Q: What surface does this minibinder cover on its target, the protein component of ribonuclease P from Gammaproteobacteria?

A: It lies across several strands and the neighboring helices and loops, where hydrophobic side chains sit among lysines and arginines. All structures and binding effects here are computed, so they are plausible estimates rather than measurements.

Q: The target sequence is: MNQLQDFRFRKSQRLLTSGNYSAVFDDAQIKASHPHFLILASPNAATHARLGLVIAKKNVRHAVDRNRLKRLIRETFRGKQHQMPAIDAIVLARRGSDQLNNRETAKILDKLWERVAKKANNPNPQQRNESRSRPK

The starting binder, 70 residues with two helices, is: SPNVSPAEADRILRRYLRIIIRAMRAIEYLDGILERLDPGAYRARRRVRRRIRRLMRIEDEAVRKFRMYE

Predicted starting complex, target first:
Amino acid sequence: MNQLQDFRFRKSQRLLTSGNYSAVFDDAQIKASHPHFLILASPNAATHARLGLVIAKKNVRHAVDRNRLKRLIRETFRGKQHQMPAIDAIVLARRGSDQLNNRETAKILDKLWERVAKKANNPNPQQRNESRSRPK
Amino acid sequence: SPNVSPAEADRILRRYLRIIIRAMRAIEYLDGILERLDPGAYRARRRVRRRIRRLMRIEDEAVRKFRMYE
């Protein structure tokens, strides 16, 4: 681990403006949900996946818990980023997300990232179900 | 899941997602109002908390519907 921390999450790997968040919210093509987390994503024009976070006080009351969740979301995203095409993904923490320990939270997020990656690599639901075929 | 076409399901998901996001942002704004209000402003604080609770119910129902069609 770089001893300077997981907050060395590269600037290029995160959404920079409210406009980037709005674009995903308006046209989320990829959606994966769990009782405690919602991930929304859309293709981007960059060369790699980028991450945005929404961790509202109404859902996660204590700042220490919000900071812990930010770290876990960034860490699990970093571990899956090479399995994803160039998408902008936003993770929304919901009520109950702060009641899970680090291991349980990381397990949930890993599964959600796998679902996002699968959907992003196969964007047409009909194509995912029937696989593309071509007569030869 | 409800018996609708994929295109209709997508439109419904987008509709509920907009409701979720709008409610989320409105609650955040109202939470900021509560933090700035005088702790002794009991009537004003009660009105804001009541609005927040109403928006939370709207958001929760929209999330439930969203998960139904996902």
């Amino acid at each position: 681990m770089n001893q300077l921390q997981d907050f060395r999450f590269r600037k290029s790997q995160r959404l920079l403006t409210s406009g980037n968040y709005s674009a995903v919210f308006d046209d989320a093509q990829i959606k994966a949900s769990h009782p405690h987390f919602l991930i929304l994503a859309s293709p981007n024009a960059a060369t790699h996946a980028r991450l945005g976070l929404v961790i509202a006080k109404k859902n996660v009351r204590h700042a220490v818990d919000r900071n812990r969740l930010k770290r876990l979301i960034r860490e699990t995203f970093r571990g899956k980023q090479h399995q994803m095409p160039a998408i902008d993904a936003i993770v929304l923490a919901r009520r109950g997300s702060d009641q899970l320990n680090n291991r349980e939270t990381a397990k949930i997020l890993d599964k959600l990232w796998e679902r996002v990656a699968k959907k992003a690599n196969n964007p047409n639901p009909q194509q995912r179900n029937e696989s593309r075929s071509r007569p030869k | 899941s409800p018996n609708v076409s994929p295109a209709e399901a997508d439109r419904i998901l987008r509709r509920y997602l907009r409701i979720i996001i709008r409610a989320m942002r409105a609650i955040e704004y109202l939470d900021g109002i509560l933090e700035r209000l005088d702790p002794g402003a009991y009537r004003a604080r009660r009105r804001v908390r009541r609005r927040i609770r109403r928006l939370m119910r709207i958001e929760d129902e929209a999330v439930r519907k969203f998960r139904m069609y996902e």

What happens on swapping binder Met24 to Phe, in the first helix?

A: The swap is predicted to be very harmful. Met24 rests against target Phe25, Val54 and Leu92, whereas the mutant cannot be placed reliably. Phenylalanine is also hydrophobic, so its rigid ring may simply fit less well than a flexible chain.

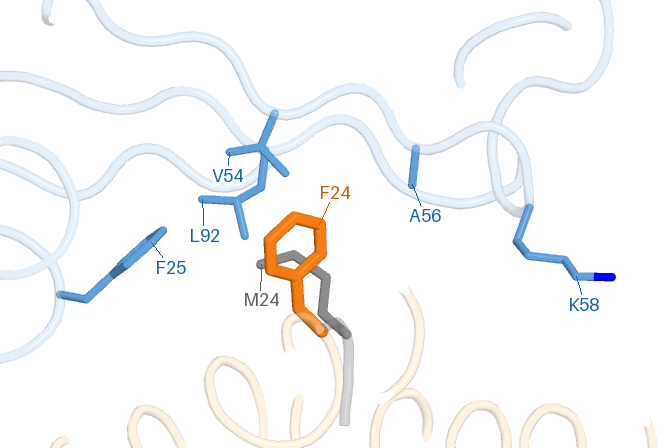
Binder Met24 to Phe, with the old side chain gray, the new one orange, and target residues including Phe25, Val54 and Leu92 blue. Only one of the repeated predictions is pictured each time, with dashes for its possible hydrogen bonds; the text follows the consensus of the predictions, so the two can differ.

Q: And binder Asp31 to Ala, further along that helix?

A: Predicted affinity decreases sharply. Asp31 only grazes target Lys58, yet the mutant has no dependable docking position. Losing negative charge near a lysine could matter, but so slight a contact does not explain the size of the drop.

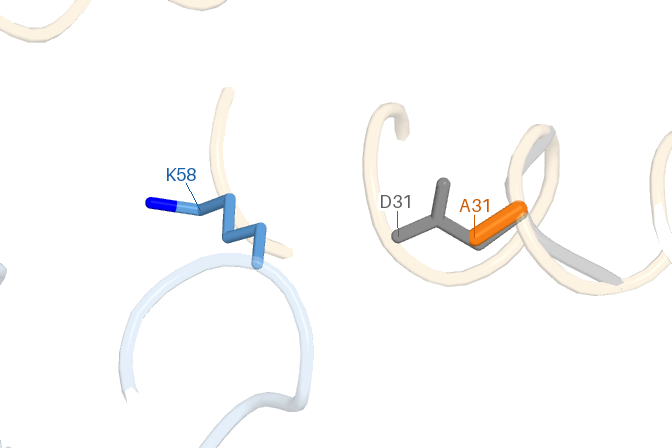
Binder Asp31 to Ala, overlaid on the earlier pose beside target Lys58.

Q: What about binder Glu59 to Trp, in the second helix?

A: It is expected to hurt badly. Glu59 forms a salt bridge with target Lys58, and with tryptophan the binder's placement becomes uncertain. A bulky neutral ring presumably cannot replace that attraction between opposite charges.

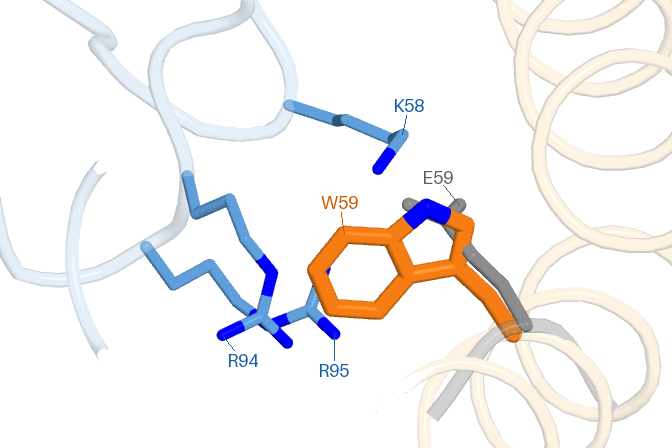
Binder Glu59 to Trp, overlaid on the earlier pose near target Lys58, Arg94 and Arg95.

Q: How does Glu70 to His, at the binder's tail, fare?

A: It is predicted to destabilize the complex greatly. Glu70 touches target Ala32, hydrogen-bonds to the backbone and side chain of Ser33, and pairs with Arg115. No trustworthy arrangement emerges for the mutant, probably because a mostly neutral histidine cannot sustain a network built around a carboxylate.

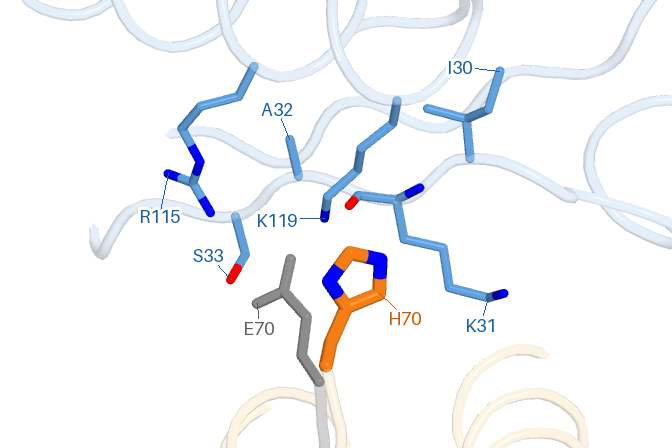
Binder Glu70 to His, overlaid on the earlier pose near target Ala32, Ser33 and Arg115.

Q: What does binder Leu13 to Gln do in the first helix?

A: Predicted affinity increases, and this mutant becomes the best design so far. Leu13 has no consistent target partner, while Gln13 leans against target Lys31. A polar amide may suit that charged neighbor better. Binder Arg14 also now sits near the same lysine, bringing like charges together.

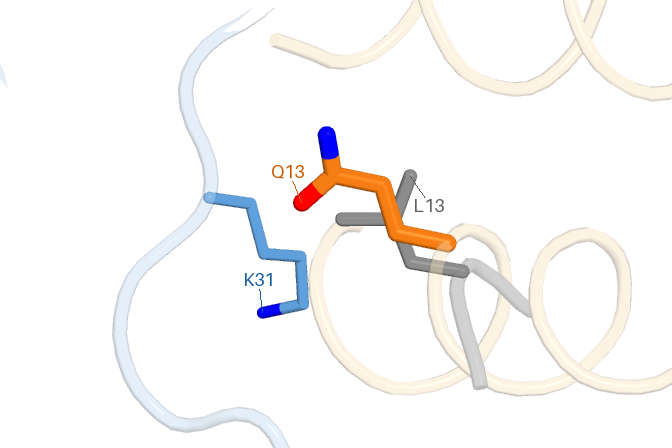
Binder Leu13 to Gln beside target Lys31.

Q: With Gln13 kept, what about binder Glu59 to Thr?

A: This mutant is far inferior by the score. In the best design so far, Glu59 lies against target Arg94 and forms a salt bridge with it. Threonine leaves the binding mode unresolved. As with tryptophan, the missing charge is a likely cause.

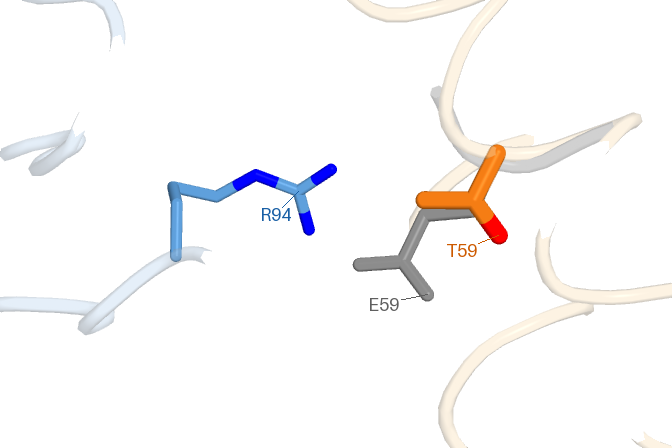
Binder Glu59 to Thr, overlaid on the earlier pose beside target Arg94.

Q: And binder Arg14 to Asn, in the first helix?

A: The swap is predicted to be helpful and is carried forward. Arg14 makes a salt bridge with target Asp27 and a hydrogen bond to the backbone of Ala28, but sits near positive Lys31. Asn14 hydrogen-bonds to that lysine instead. Relief from repulsion seems to outweigh the lost contacts, which include a bridge between binder Glu35 and target Lys57.

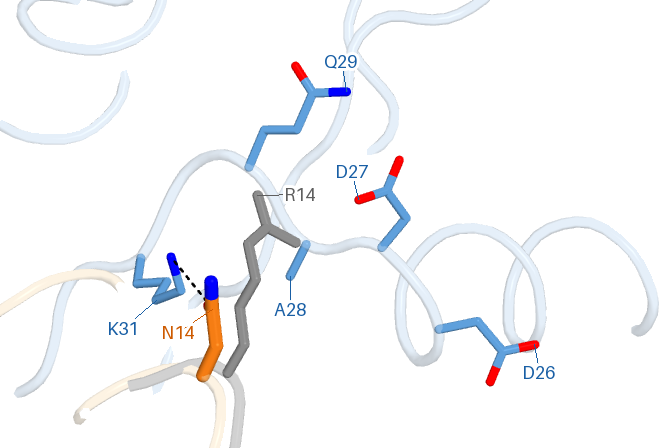
Binder Arg14 to Asn near target Asp27, Ala28 and Lys31.

Q: Building on Gln13 and Asn14, what follows from binder Asp60 to Asn, in the second helix?

A: It is expected to hurt. Salt bridges from Asp60 to target Arg94 and Arg95 give way to a hydrogen bond with Arg94, and binder Met56 loses touch with target Arg95. Asparagine is nearly the same size, which points to charge as the useful feature.

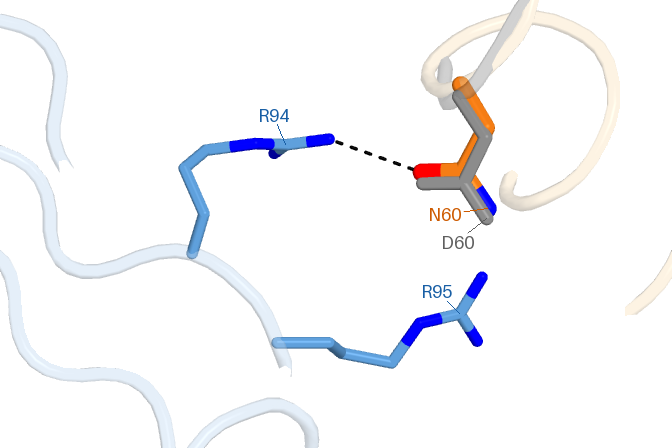
Binder Asp60 to Asn beside target Arg94 and Arg95.

Q: Suppose the binder's second helix takes Met56 to Trp, Glu59 to Ile and Val63 to Trp together?

A: Predicted affinity decreases steeply, and the binder shifts. Position 56 keeps target Lys58 but trades Arg95 for Ala56. Position 59 loses its salt bridges, here to target Lys58 and Arg94, and position 63 moves from target Arg94 to Leu38 and Leu92.

Binder Met24 and Ile27 also lose their packing, while target Arg94 pairs with binder Glu70 but sits near positive binder Arg67. Added bulk and lost charge may both contribute, though no swap can be singled out.

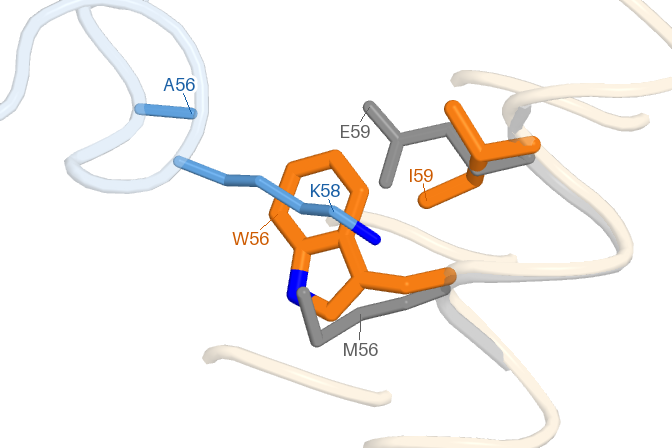
Binder Met56 to Trp and Glu59 to Ile near target Ala56 and Lys58, with the old binder overlaid on the new pose.

Q: What about binder Asp10 to Ser and Leu17 to Ala in the first helix, with Phe66 to Tyr in the second?

A: Together they are predicted to be very harmful. Asp10 pairs with target Lys31, Leu17 touches target Lys31 and Leu40, and Phe66 covers target Lys31, Ser33 and Leu38. The mutant has no clear placement. All three swaps alter the surroundings of one lysine, and their effects cannot be separated.

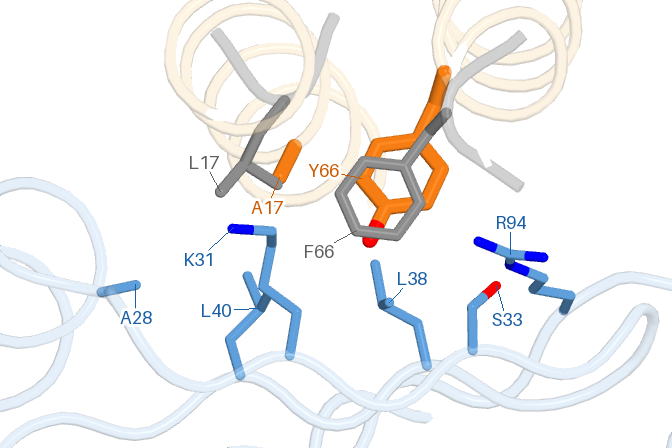
Binder Phe66 to Tyr and Leu17 to Ala near target Lys31, Ser33, Leu38 and Leu40.

Q: How does binder Asp60 to Tyr compare?

A: By the score, it is far inferior to the best design so far. Tyrosine cannot reproduce the salt bridges to target Arg94 and Arg95, and the docking becomes unreliable. Its bulk may compound the loss of charge seen with asparagine.

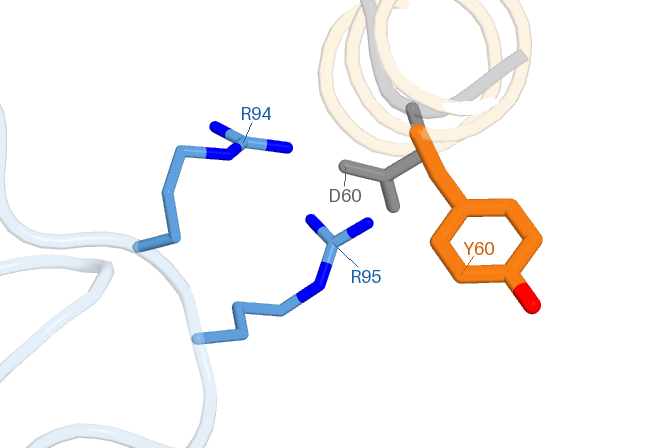
Binder Asp60 to Tyr beside target Arg94 and Arg95.

Q: And binder Arg67 to Lys, late in the second helix?

A: That is predicted to destabilize the complex severely. Arg67 hydrogen-bonds to target Ser33 and lies along Ser33, His34 and Pro35. Lysine keeps the charge but yields no convincing fit, suggesting that arginine's flat, hydrogen-bonding guanidinium group is what matters.

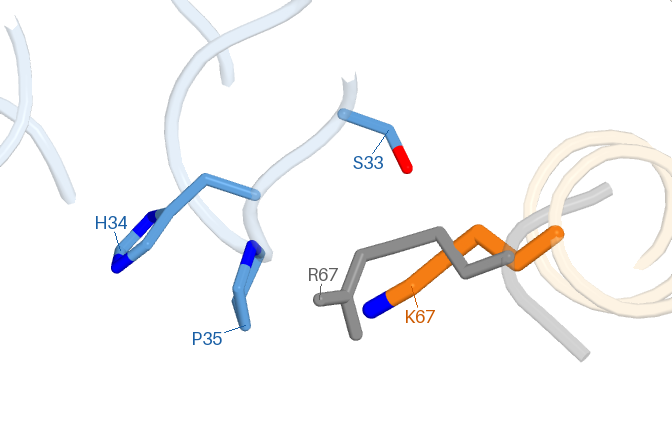
Binder Arg67 to Lys near target Ser33, His34 and Pro35.

Q: What does binder Met56 to Leu do?

A: It is predicted to be harmful. Met56 touches target Lys58 and Arg95, while leucine keeps only Lys58, perhaps because it is shorter and branched. New contacts from binder Ile52 to target Lys58, and from binder Arg67 to the backbone of target Ser33, apparently do not compensate.

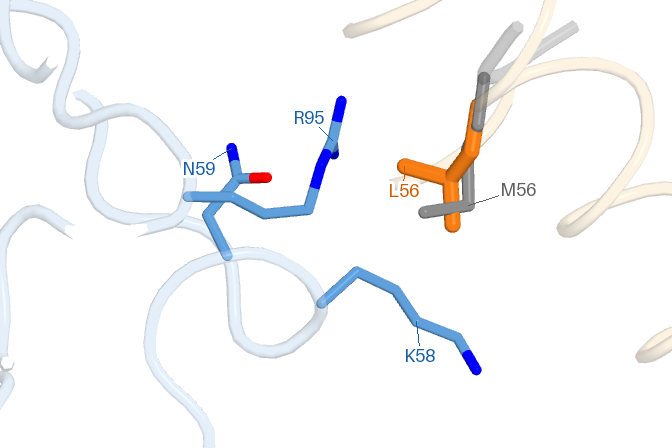
Binder Met56 to Leu near target Lys58, Asn59 and Arg95.

Q: What about binder Phe66 to Trp?

A: It is expected to hurt a great deal. Phe66 nestles against target Lys31, Ser33 and Leu38, but the mutant's position is left in doubt. The larger ring system may not fit that space.

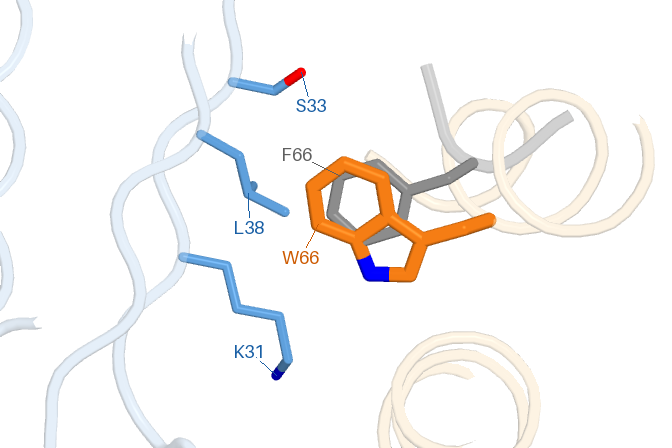
Binder Phe66 to Trp near target Lys31, Ser33 and Leu38.

Q: And binder Pro6 to His, at the start of the first helix?

A: It is predicted to be harmless, with no clear gain, so proline stays. Contact with target Gln126 is exchanged for a hydrogen bond to target Asn124, seemingly an even trade.

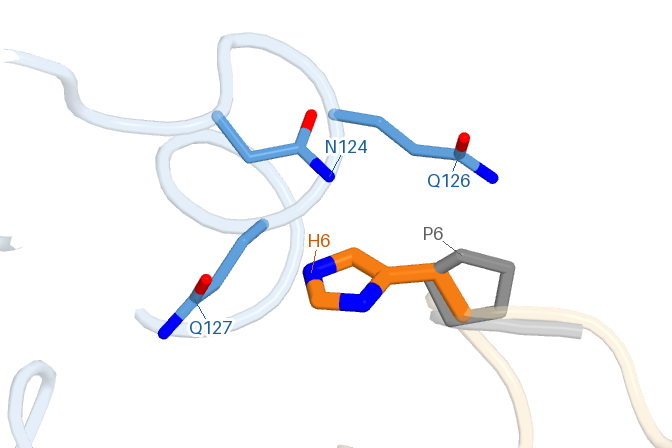
Binder Pro6 to His near target Asn124, Gln126 and Gln127.

Q: What if binder Arg25 to Met and Glu28 to Asp, in the first helix, accompany Arg67 to Tyr?

A: Predicted affinity decreases greatly, and no reliable complex emerges. Beforehand, Arg25 rests on target Phe25, Glu28 has no lasting partner, and Arg67 engages target Ser33 through Pro35. The lysine mutant makes losing Arg67 a plausible cause, but this combination does not isolate it.

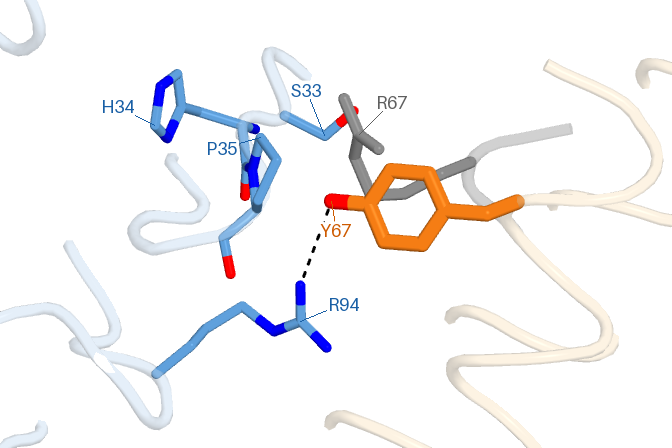
Binder Arg67 to Tyr near target Ser33, His34, Pro35 and Arg94.

Q: How does binder Met24 to His fare?

A: It is inferior by the score. Met24 here touches target Phe25 and Leu92, whereas histidine contacts Val54 instead. As with phenylalanine, a ring seems less suited to this hydrophobic patch than a flexible chain.

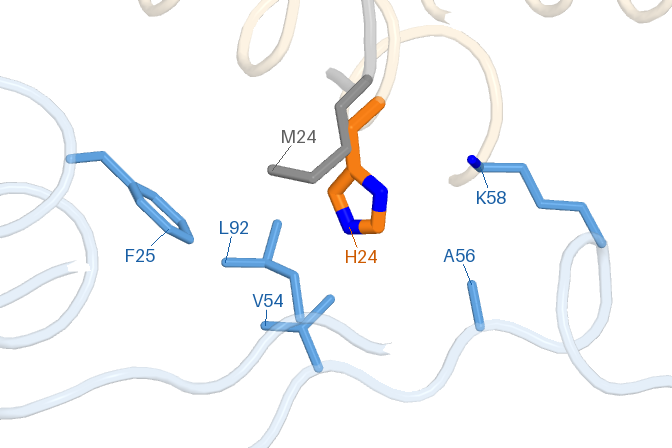
Binder Met24 to His near target Phe25, Val54 and Leu92.

Q: What about binder Arg11 to Ala and Ile21 to Leu, in the first helix, with Met56 to Glu?

A: The combination is predicted to stabilize the complex and becomes the best design so far. Position 11 has no steady partner either way, and Leu21 keeps the contact with target Phe25. Where Met56 only touches target Lys58 and Arg95, Glu56 forms salt bridges with them, still lies against Arg95, and adds a backbone hydrogen bond to it.

Binder Glu59 also gains a bridge to target Arg95, while binder Met24 leaves target Phe25. The new charge pairing is an appealing explanation, but the credit belongs to the swaps jointly.

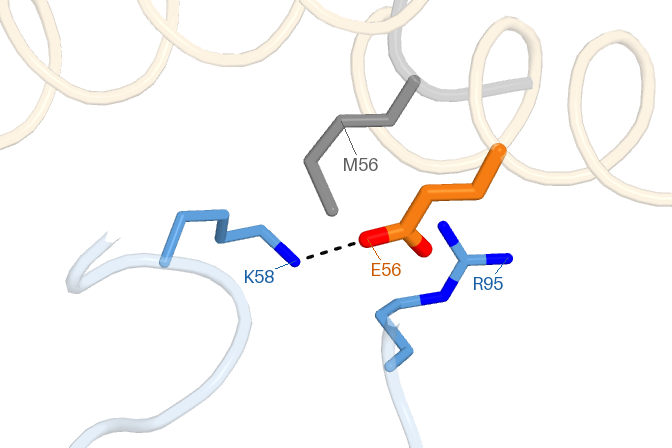
Binder Met56 to Glu beside target Lys58 and Arg95.

Q: From there, what happens with binder Met24 to Phe, Ile27 to Val and Glu70 to Asp?

A: They are expected to hurt substantially. Phe24 keeps target Leu92 and adds Val54, and Val27, in the first helix, still touches target Lys58. Asp70 retains bonds to target Ser33 and Arg115, but loses the hydrogen bond to the Ser33 backbone and the packing against Ala32 and Ser33. Shorter reach may matter, though Phe24 alone is already predicted to be very harmful in the starting binder.

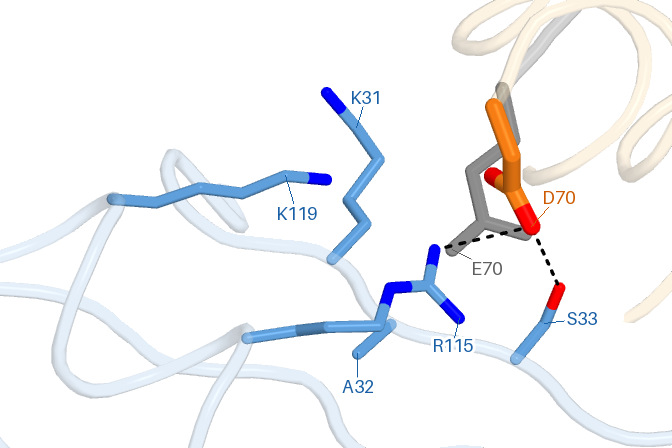
Binder Glu70 to Asp near target Ala32, Ser33 and Arg115.

Q: Which design is best overall?

A: The one carrying Arg11 to Ala, Leu13 to Gln, Arg14 to Asn, Ile21 to Leu and Met56 to Glu. It is far superior to the start by the score, and its interface is predicted with confidence.

Its sequence is: SPNVSPAEADAIQNRYLRIILRAMRAIEYLDGILERLDPGAYRARRRVRRRIRRLERIEDEAVRKFRMYE

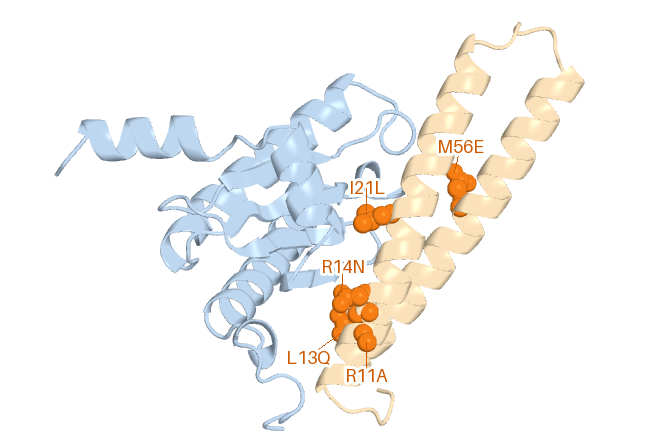
The whole final complex, with the target pale blue, the binder pale orange, and side chains that differ from the start as orange spheres.

Q: What does this target want from a binder?

A: The predictions favor acidic side chains at binder positions 56, 59 and 60, facing target Lys58, Arg94 and Arg95, along with binder Asp31. Around target Lys31, they favor neutral polar residues at binder positions 13 and 14, with Asp10 supplying a salt bridge.

Binder Leu17, Leu21 and flexible Met24 provide hydrophobic contact with target Leu40, Phe25 and Leu92. Along the target stretch from Lys31 to Pro35, the predictions favor the binder's phenyl ring at 66, arginine at 67 and glutamate at 70, which also reaches target Arg115.

They argue against removing the binder's interface acids, placing positive charge beside target Lys31, putting a ring at binder position 24 or enlarging the one at 66, and treating lysine as a substitute for binder Arg67.